Interviewer: An arginine juts from a helix at this site, with both acidic and basic binder side chains gathered around it. It belongs to the target, a DUF6932 family protein, whose sequence is: MPIPEFDSDGFLPIGIHECTPEEISNRFGRFQITDKRPKLNEGLIRYISELREANVGKYLIVNGSFVTKKDIPSDIDVLLILKDDVNLMGDLPPFRKNAFSRKYVNKYHKLDFHFGFENDDAAINILNNFLEVKYQPGQKKGILKIVL

The starting design is a helical minibinder of 82 residues: QSIDQSVLDAKEHFVTYLGTDLGMSKEERDALLEELENSTNDEVIAYMEQFDSPRHKQMLKDFKKLVARQRRVRRRLGLPPK

A model of the two together, with the target as the first chain:
């Protein structure tokens, strides 16, 4: 399903919009003024590939100035919703642990990384925060969802 | 990967989860992680005990198990306890 058009303020319409990595790349990942969008997109696409191989997540929420009309976005914020059986304190192999390691994800994919569990208060709270426009209390916007 | 690194990873995962739960800024999450990485495991356990949700309680239980395993492995290797 295509990503909806921006509203008059340059944000996605209010809500969580399911999309594919290809749709994100086509809409947000192309050169615009500088190479910032292609570089951010490269990190995001690489991370999604690693997430699918690691098999630790249900879906990834994508937020930040990257998913707005902004010419030169500063960042991509992501929220990984983990599978219910993932043990955060477990002695997992590195390829699985690195996929939800904030240090690893920040270093190698250049993403502002969060994780939580579906229907957990932590995930609900940060999703509500993501749906608000930064510095504009009460103003809502849209964000993206990639099923893993 | 060593058991010592697994305990450090667990501290990072806890801070990342707590940051999501409490809406912490990037700077706040970074500062807390540094503090916990410089704390003893018993101090981290005490810090984790202040959070009461079912998820926090389960993480604490599992962290204690991981620390117990770390202490057994380190003892077997002749290393000081952590």
């Amino acid at each position: 399903m295509p990503i909806p058009e921006f509203d008059s303020d340059g944000f996605l319409p209010i809500g969580i919009h399911e999309c594919t990595p290809e749709e994100i790349s086509n809409r947000f990942g192309r050169f615009q003024i500088t190479d910032k969008r292609p570089k951010l997109n490269e990190g995001l696409i690489r991370y999604i590939s690693e997430l699918r191989e690691a098999n630790v997540g249900k879906y990834l929420i994508v937020n930040g100035s990257f998913v707005t009309k902004k010419d030169i976005p500063s960042d991509i914020d992501v929220l990984l919703i983990l599978k219910d059986d993932v043990n955060l304190m477990g002695d997992l192999p590195p390829f699985r642990k690195n996929a939800f390691s904030r240090k690893y994800v920040n270093k190698y994919h250049k993403l502002d990384f969060h994780f939580g569990f579906e229907n957990d208060d932590a995930a609900i709270n940060i999703l509500n925060n993501f749906l608000e426009v930064k510095y504009q209390p009460g103003q809502k916007k849209g964000i993206l969802k990639i099923v893993l | 990967q060593s058991i010592d690194q697994s305990v450090l990873d667990a501290k990072e995962h806890f801070v990342t989860y707590l940051g999501t739960d409490l809406g912490m800024s990037k700077e706040e999450r970074d500062a807390l992680l540094e503090e916990l990485e410089n704390s003893t495991n018993d101090e981290v356990i005490a810090y984790m005990e202040q959070f009461d949700s079912p998820r926090h309680k389960q993480m604490l239980k599992d962290f204690k198990k991981l620390v117990a395993r770390q202490r057994r492995v380190r003892r077997r290797l002749g290393l000081p306890p952590k």

What kind of evidence do we have?

Designer: All the structures and binding outcomes here are computed predictions, not measurements.

Interviewer: The first mutation is D30W, in the binder's second helix. What happens?

Designer: Predicted binding is weaker. Asp30 forms a salt bridge with that arginine, the target's Arg102, whereas the uncharged tryptophan finds no lasting partner. The binder's Arg29 also loses its hydrogen bond to the backbone of target Phe113. Asp30 stays.

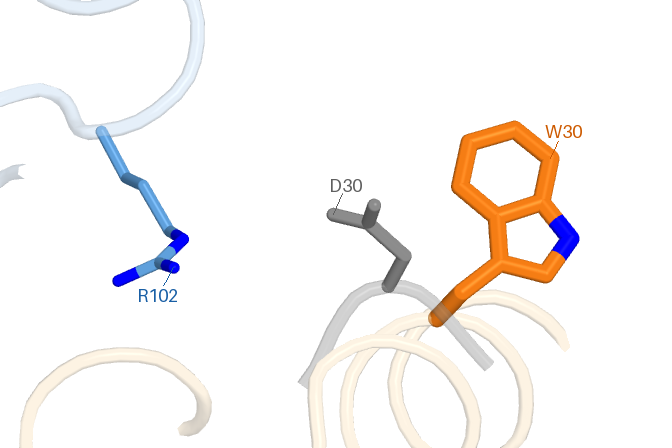
D30W beside target Arg102, with the old side chain in gray, the new one in orange and the target in blue. These views use one predicted model apiece and draw its polar contacts as dashes; the text goes by what most predictions agree on, which may be fewer bonds.

Interviewer: What about R55P, in the fourth helix?

Designer: It is predicted to bind far worse. Arg55 lies against the target's Phe117 and pairs with its Asp120, while proline only grazes Asp120. Proline has neither the reach nor the charge, and it may also distort the helix.

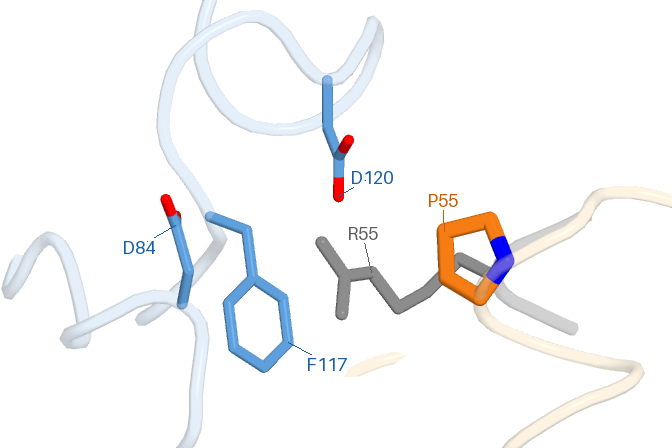
R55P with target Asp84, Phe117 and Asp120.

Interviewer: And D62P, further along that helix?

Designer: Predicted binding is reduced. Proline touches the target's Met89 just as aspartate does, although the binder's Tyr17 slips off target Leu88. Proline cannot donate a backbone hydrogen bond, so strain in the helix is a plausible cause.

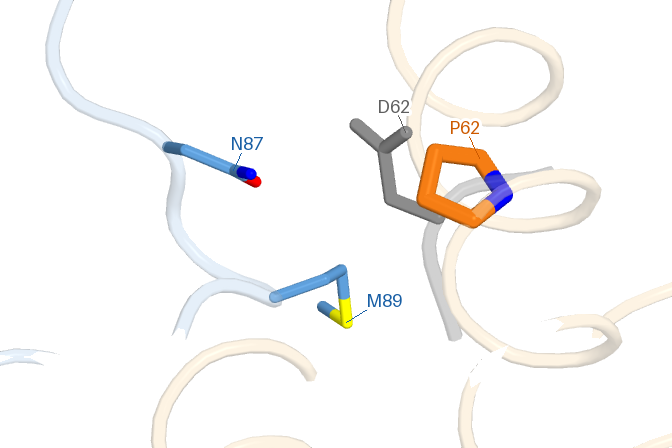
D62P near target Asn87 and Met89.

Interviewer: How does D21E, in the first helix, fare?

Designer: It is predicted to be neutral. Either acid rests on the target's Ala122, so the extra methylene seems to add little. Elsewhere, binder Gln1 and Met59 lose contacts with target Lys97 and Leu88, respectively, at no evident cost. The mutation is not kept.

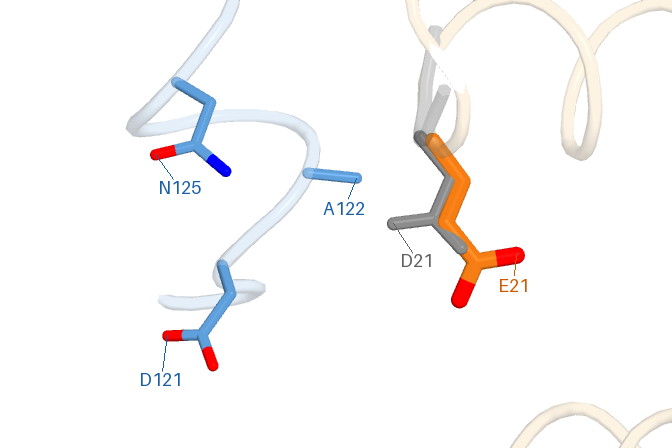
D21E with target Asp121, Ala122 and Asn125.

Interviewer: The next step combines E12K and Y17M, both in the first helix.

Designer: That pair falls far behind in the prediction, with no reliable placement on the target. Glu12 normally hydrogen-bonds to the target's Ser101 and the backbone of Arg102 and Lys103. Tyr17 nestles among target Leu88, Phe115 and Ala122 and hydrogen-bonds to Asp120. Either the charge reversal or the missing ring could be responsible.

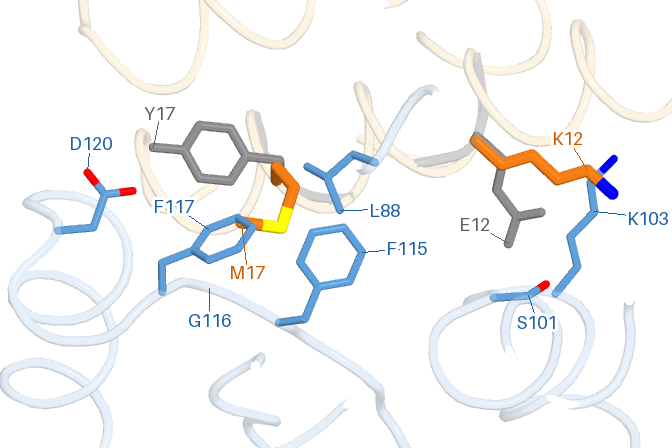
E12K and Y17M, overlaid on the earlier design's pose, with target Leu88, Ser101, Lys103, Phe115 and Asp120.

Interviewer: What comes of T16A in the first helix with E37D in the second?

Designer: Together they are predicted to be deleterious. Thr16 touches the target's Arg102, Phe113 and Phe115, but alanine reaches only Phe115. The shorter Asp37 loses the salt bridge to target Lys103, and binder Glu12 gives up some contacts too. Both side chains shrink, and their effects cannot be separated.

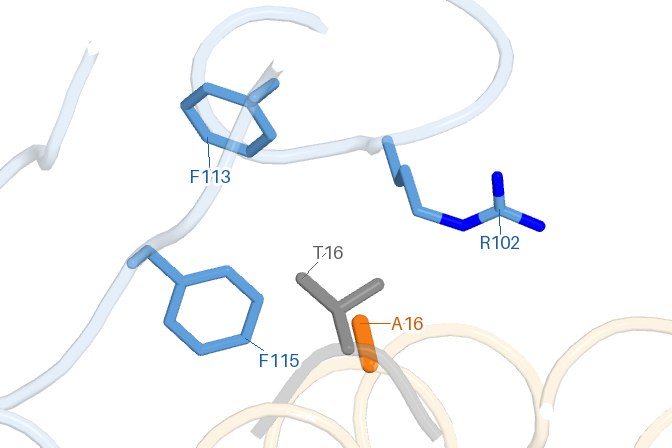
T16A with target Arg102, Phe113 and Phe115.

Interviewer: Back in the fourth helix, what does R55Y do?

Designer: Predicted binding is much weaker. Tyrosine still lies against the target's Phe117 and Asp120, but cannot form a salt bridge. Bulk alone apparently does not replace a long, flexible, positive side chain beside this acidic part of the target.

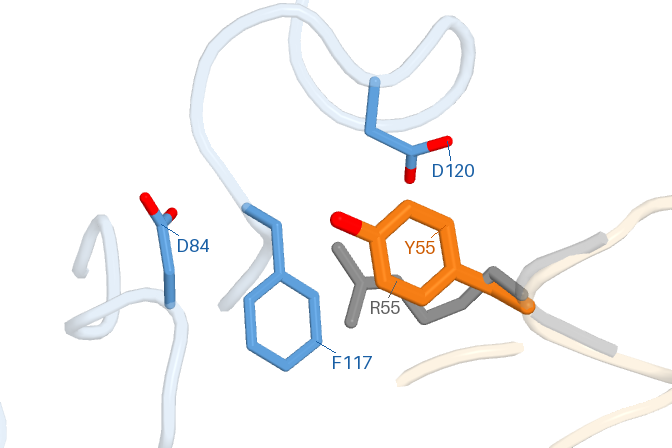
R55Y with target Asp84, Phe117 and Asp120.

Interviewer: And D62M?

Designer: Predicted binding is essentially unchanged, so Asp62 remains. Methionine keeps the contact with target Met89, and binder Tyr17 again leaves target Leu88. Since that loss also accompanies D62P, the proline's penalty more likely comes from its backbone than from this contact or the missing charge.

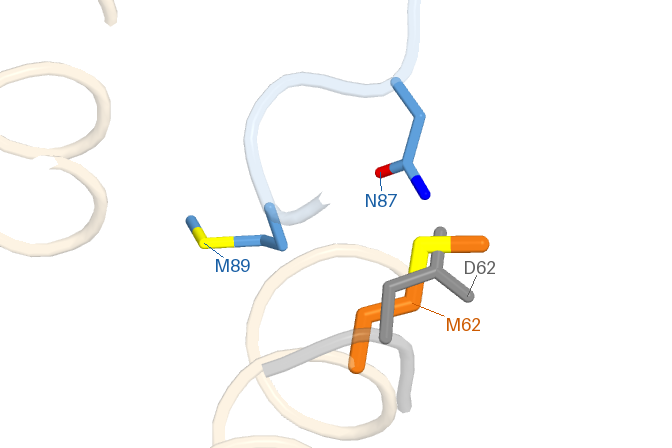
D62M near target Asn87 and Met89.

Interviewer: What about D30E together with F63E?

Designer: This variant is predicted to bind far worse. Glu30 keeps the charge yet loses the salt bridge to target Arg102. In the fourth helix, Glu63 still meets target Met89, but offers that greasy side chain a carboxylate in place of an aromatic ring. Binder Arg29 also loses its salt bridge to target Asp112. Either mutation could contribute.

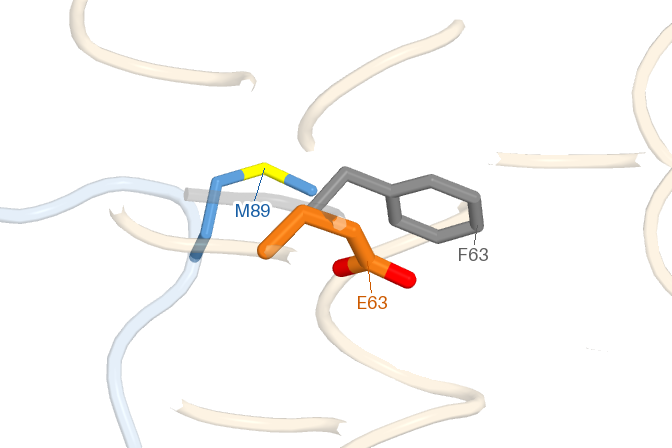
F63E beside target Met89.

Interviewer: The next step pairs Y17H with R55K.

Designer: Predicted binding is greatly reduced. The swaps look conservative, keeping a ring where Tyr17 meets target Phe115 and a positive charge where Arg55 meets target Asp120. But the variant's position on the target is too uncertain for its contacts to explain the result.

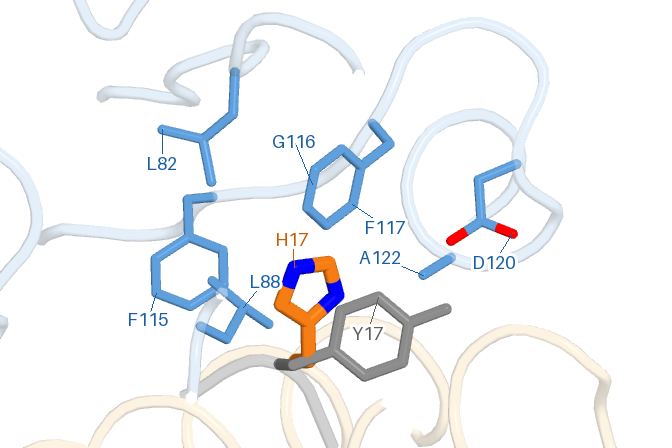
Y17H, overlaid on the earlier design's pose, with target Leu88, Phe115, Phe117, Asp120 and Ala122.

Interviewer: What does E12M do on its own?

Designer: It is predicted to be strongly deleterious. Methionine still touches the target's Ser101 and Lys103, but the hydrogen bonds to Ser101 and the neighboring backbone vanish, and binder Thr16 and Arg29 lose contacts as well. Backbone amides near the start of a helix are good partners for a carboxylate, which probably explains why similar size is not enough.

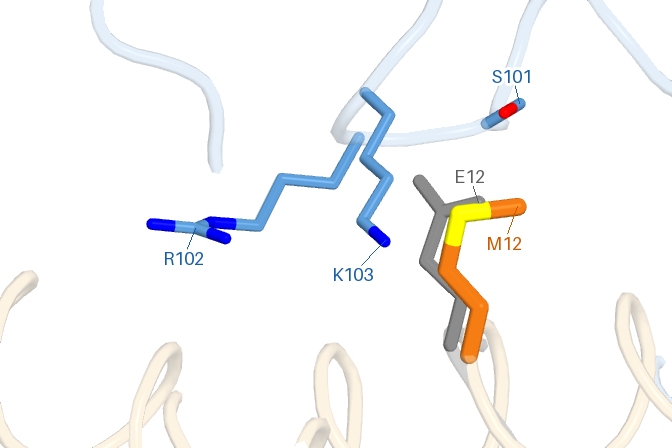
E12M with target Ser101, Arg102 and Lys103.

Interviewer: And T20M with E37Y?

Designer: They come out about level in the prediction, and neither is kept. In the first helix, Met20 gives up threonine's hydrogen bond to the backbone of target Phe115 and instead lies along His114, Phe115 and Ile126. Tyr37 loses the salt bridge and merely brushes target Lys103. New packing may offset the lost polar contacts.

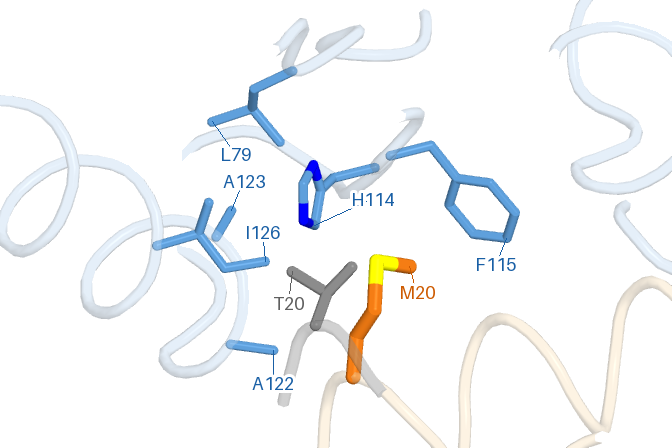
T20M with target His114, Phe115, Ala122 and Ile126.

Interviewer: Next come S6L in the first helix and R29K in the second.

Designer: Predicted binding is stronger, and this becomes the best design so far. Leu6 rests against target Asp91, where serine makes a hydrogen bond. Lys29 stays beside the like-charged target Arg102, but lacks arginine's salt bridge to Asp112 and hydrogen bonds to Phe113 and His114. These contacts do not explain the gain, and neither mutation can take sole credit. Both are carried forward.

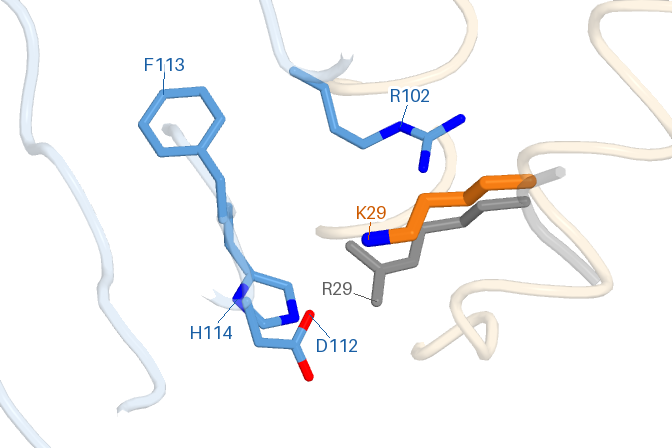
R29K with target Arg102, Asp112, Phe113 and His114.

Interviewer: From that design, what does L6I do?

Designer: It makes no appreciable difference to predicted binding. Isoleucine touches target Asp91 as leucine does, suggesting that this spot is indifferent to where the side chain branches. Leu6 stays.

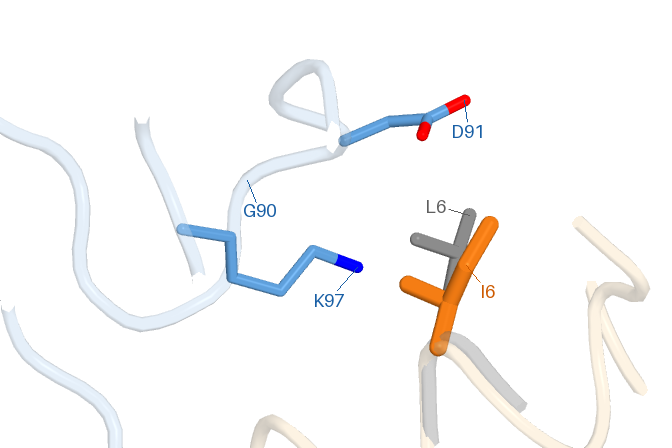
L6I with target Gly90, Asp91 and Lys97.

Interviewer: How about E12D and Y17S together?

Designer: They land far behind the best design so far in the prediction. Asp12 keeps the hydrogen bonds to the backbone of target Arg102 and Lys103, though not to Ser101. Ser17 retains only target Phe115, losing tyrosine's broad packing and its hydrogen bond to Asp120. That looks like the larger loss, but this step alone cannot settle it.

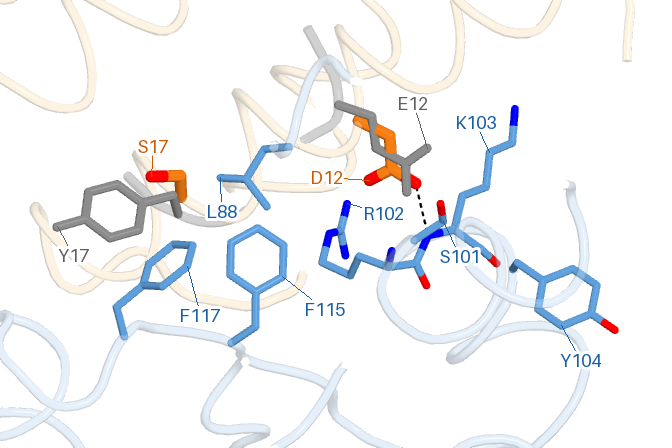
E12D and Y17S with target Leu88, Ser101, Arg102, Lys103, Phe115 and Phe117.

Interviewer: And E12D alone?

Designer: That is predicted to be neutral, and Glu12 is retained. Aspartate trades glutamate's hydrogen bonds for a salt bridge with target Arg102, while binder His13 picks up a hydrogen bond to target Ser101. So either acid seems to serve, and the previous drop points to Y17S, alone or in combination.

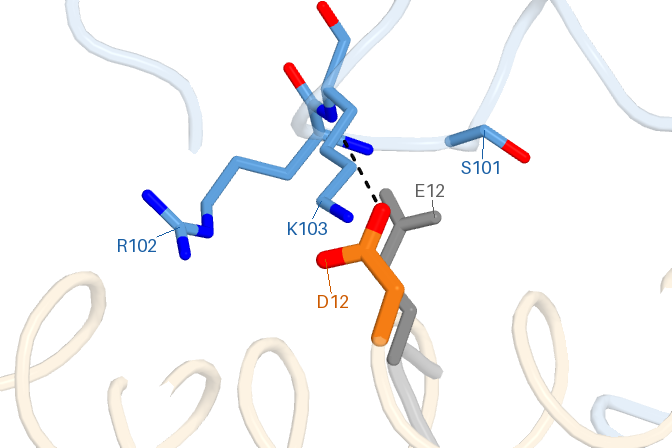
E12D with target Ser101, Arg102 and Lys103.

Interviewer: What happens with G23V, in the loop after the first helix?

Designer: Predicted binding is improved. Glycine has no stable contact, whereas valine settles against Asn125, Ile126 and Asn129 on a target helix. Binder Asp21 gains hydrogen bonds to Asn125, and binder Lys29 bonds to the backbone of target Phe113. The added nonpolar surface and hydrogen bonds seem to outweigh losses elsewhere, including binder Phe63's contact with target Met89 and binder Arg55's salt bridge, which therefore may not be that arginine's whole value. Val23 joins the best design so far.

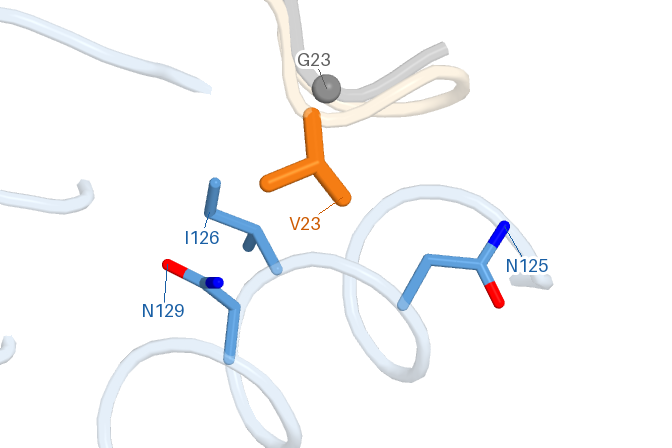
G23V with target Asn125, Ile126 and Asn129.

Interviewer: With that in place, what does Y17D do?

Designer: It is predicted to bind worse. Aspartate still touches target Phe115, but loses Ala122 and puts a negative charge beside Asp120, tyrosine's hydrogen-bond partner. Binder His13 loses its bond to the backbone of target Leu88, although Arg55 regains its salt bridge. Repulsion may contribute, but the common thread with serine is the missing phenol ring. Tyr17 stays.

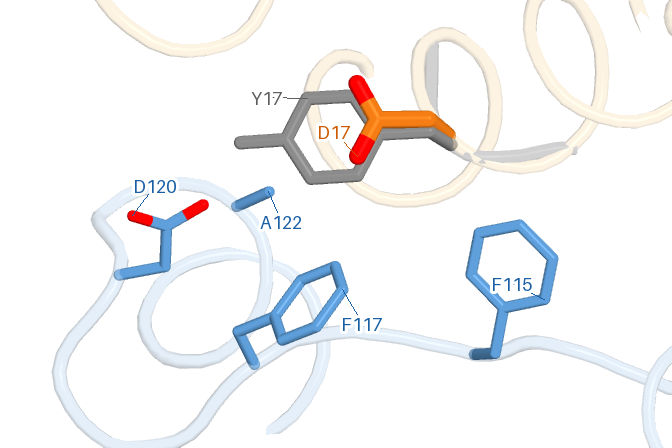
Y17D with target Phe115, Phe117, Asp120 and Ala122.

Interviewer: And E12D, now on the design carrying Val23?

Designer: Predicted binding is about the same, so it is not adopted. Aspartate again exchanges the hydrogen bonds around target Ser101 for a salt bridge with Arg102. This supports the idea that the charge matters here more than the exact length.

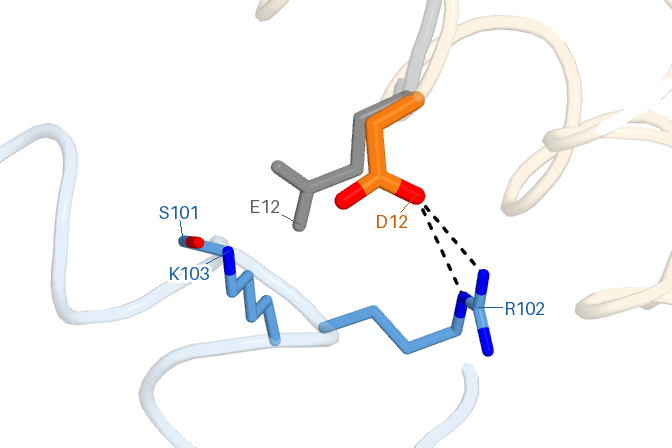
E12D shown against target Ser101, Arg102 and Lys103.

Interviewer: Which design is best overall, then?

Designer: The one carrying S6L, R29K and G23V. It is predicted to bind far better than the starting design, and its interface is modelled with confidence. Its sequence is: QSIDQLVLDAKEHFVTYLGTDLVMSKEEKDALLEELENSTNDEVIAYMEQFDSPRHKQMLKDFKKLVARQRRVRRRLGLPPK

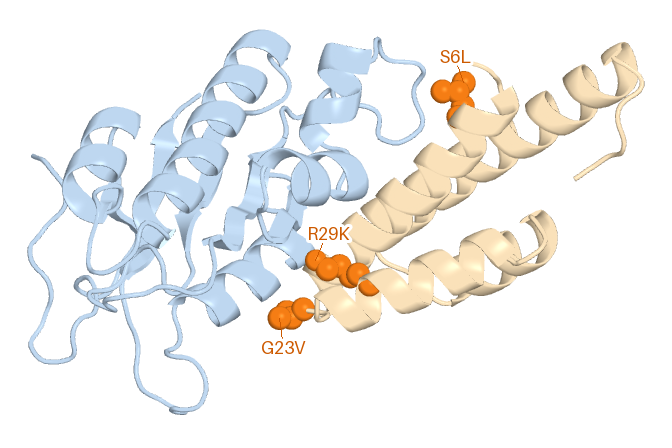
The whole final complex, with the target in pale blue, the binder in pale orange and the side chains from S6L, R29K and G23V as orange spheres.

Interviewer: What does this target want from a binder?

Designer: The predictions favor an interface carried by the binder's first helix. Position 12 calls for an acid, glutamate or aspartate, facing the target's Ser101 to Lys103. Position 17 does best as tyrosine, with its ring on target Phe115 and a hydrogen bond to Asp120. Binder His13, Thr16 and Thr20 fill in around Phe115, though none is mutated in isolation. Just past that helix, valine is favored over glycine at position 23, where it reaches target Ile126.

On the flanks, the predictions favor Asp30 opposite the target's Arg102 and Arg55 beside its Phe117. Leu6 and Lys29 are favored as a pair, and there is latitude for isoleucine at 6, glutamate at 21 and methionine at 62. They disfavor removing the acid at 12, replacing Tyr17 or Arg55, and putting proline into the fourth helix. Shortening Thr16 and Glu37 together is also disfavored, as is placing glutamate at both 30 and 63.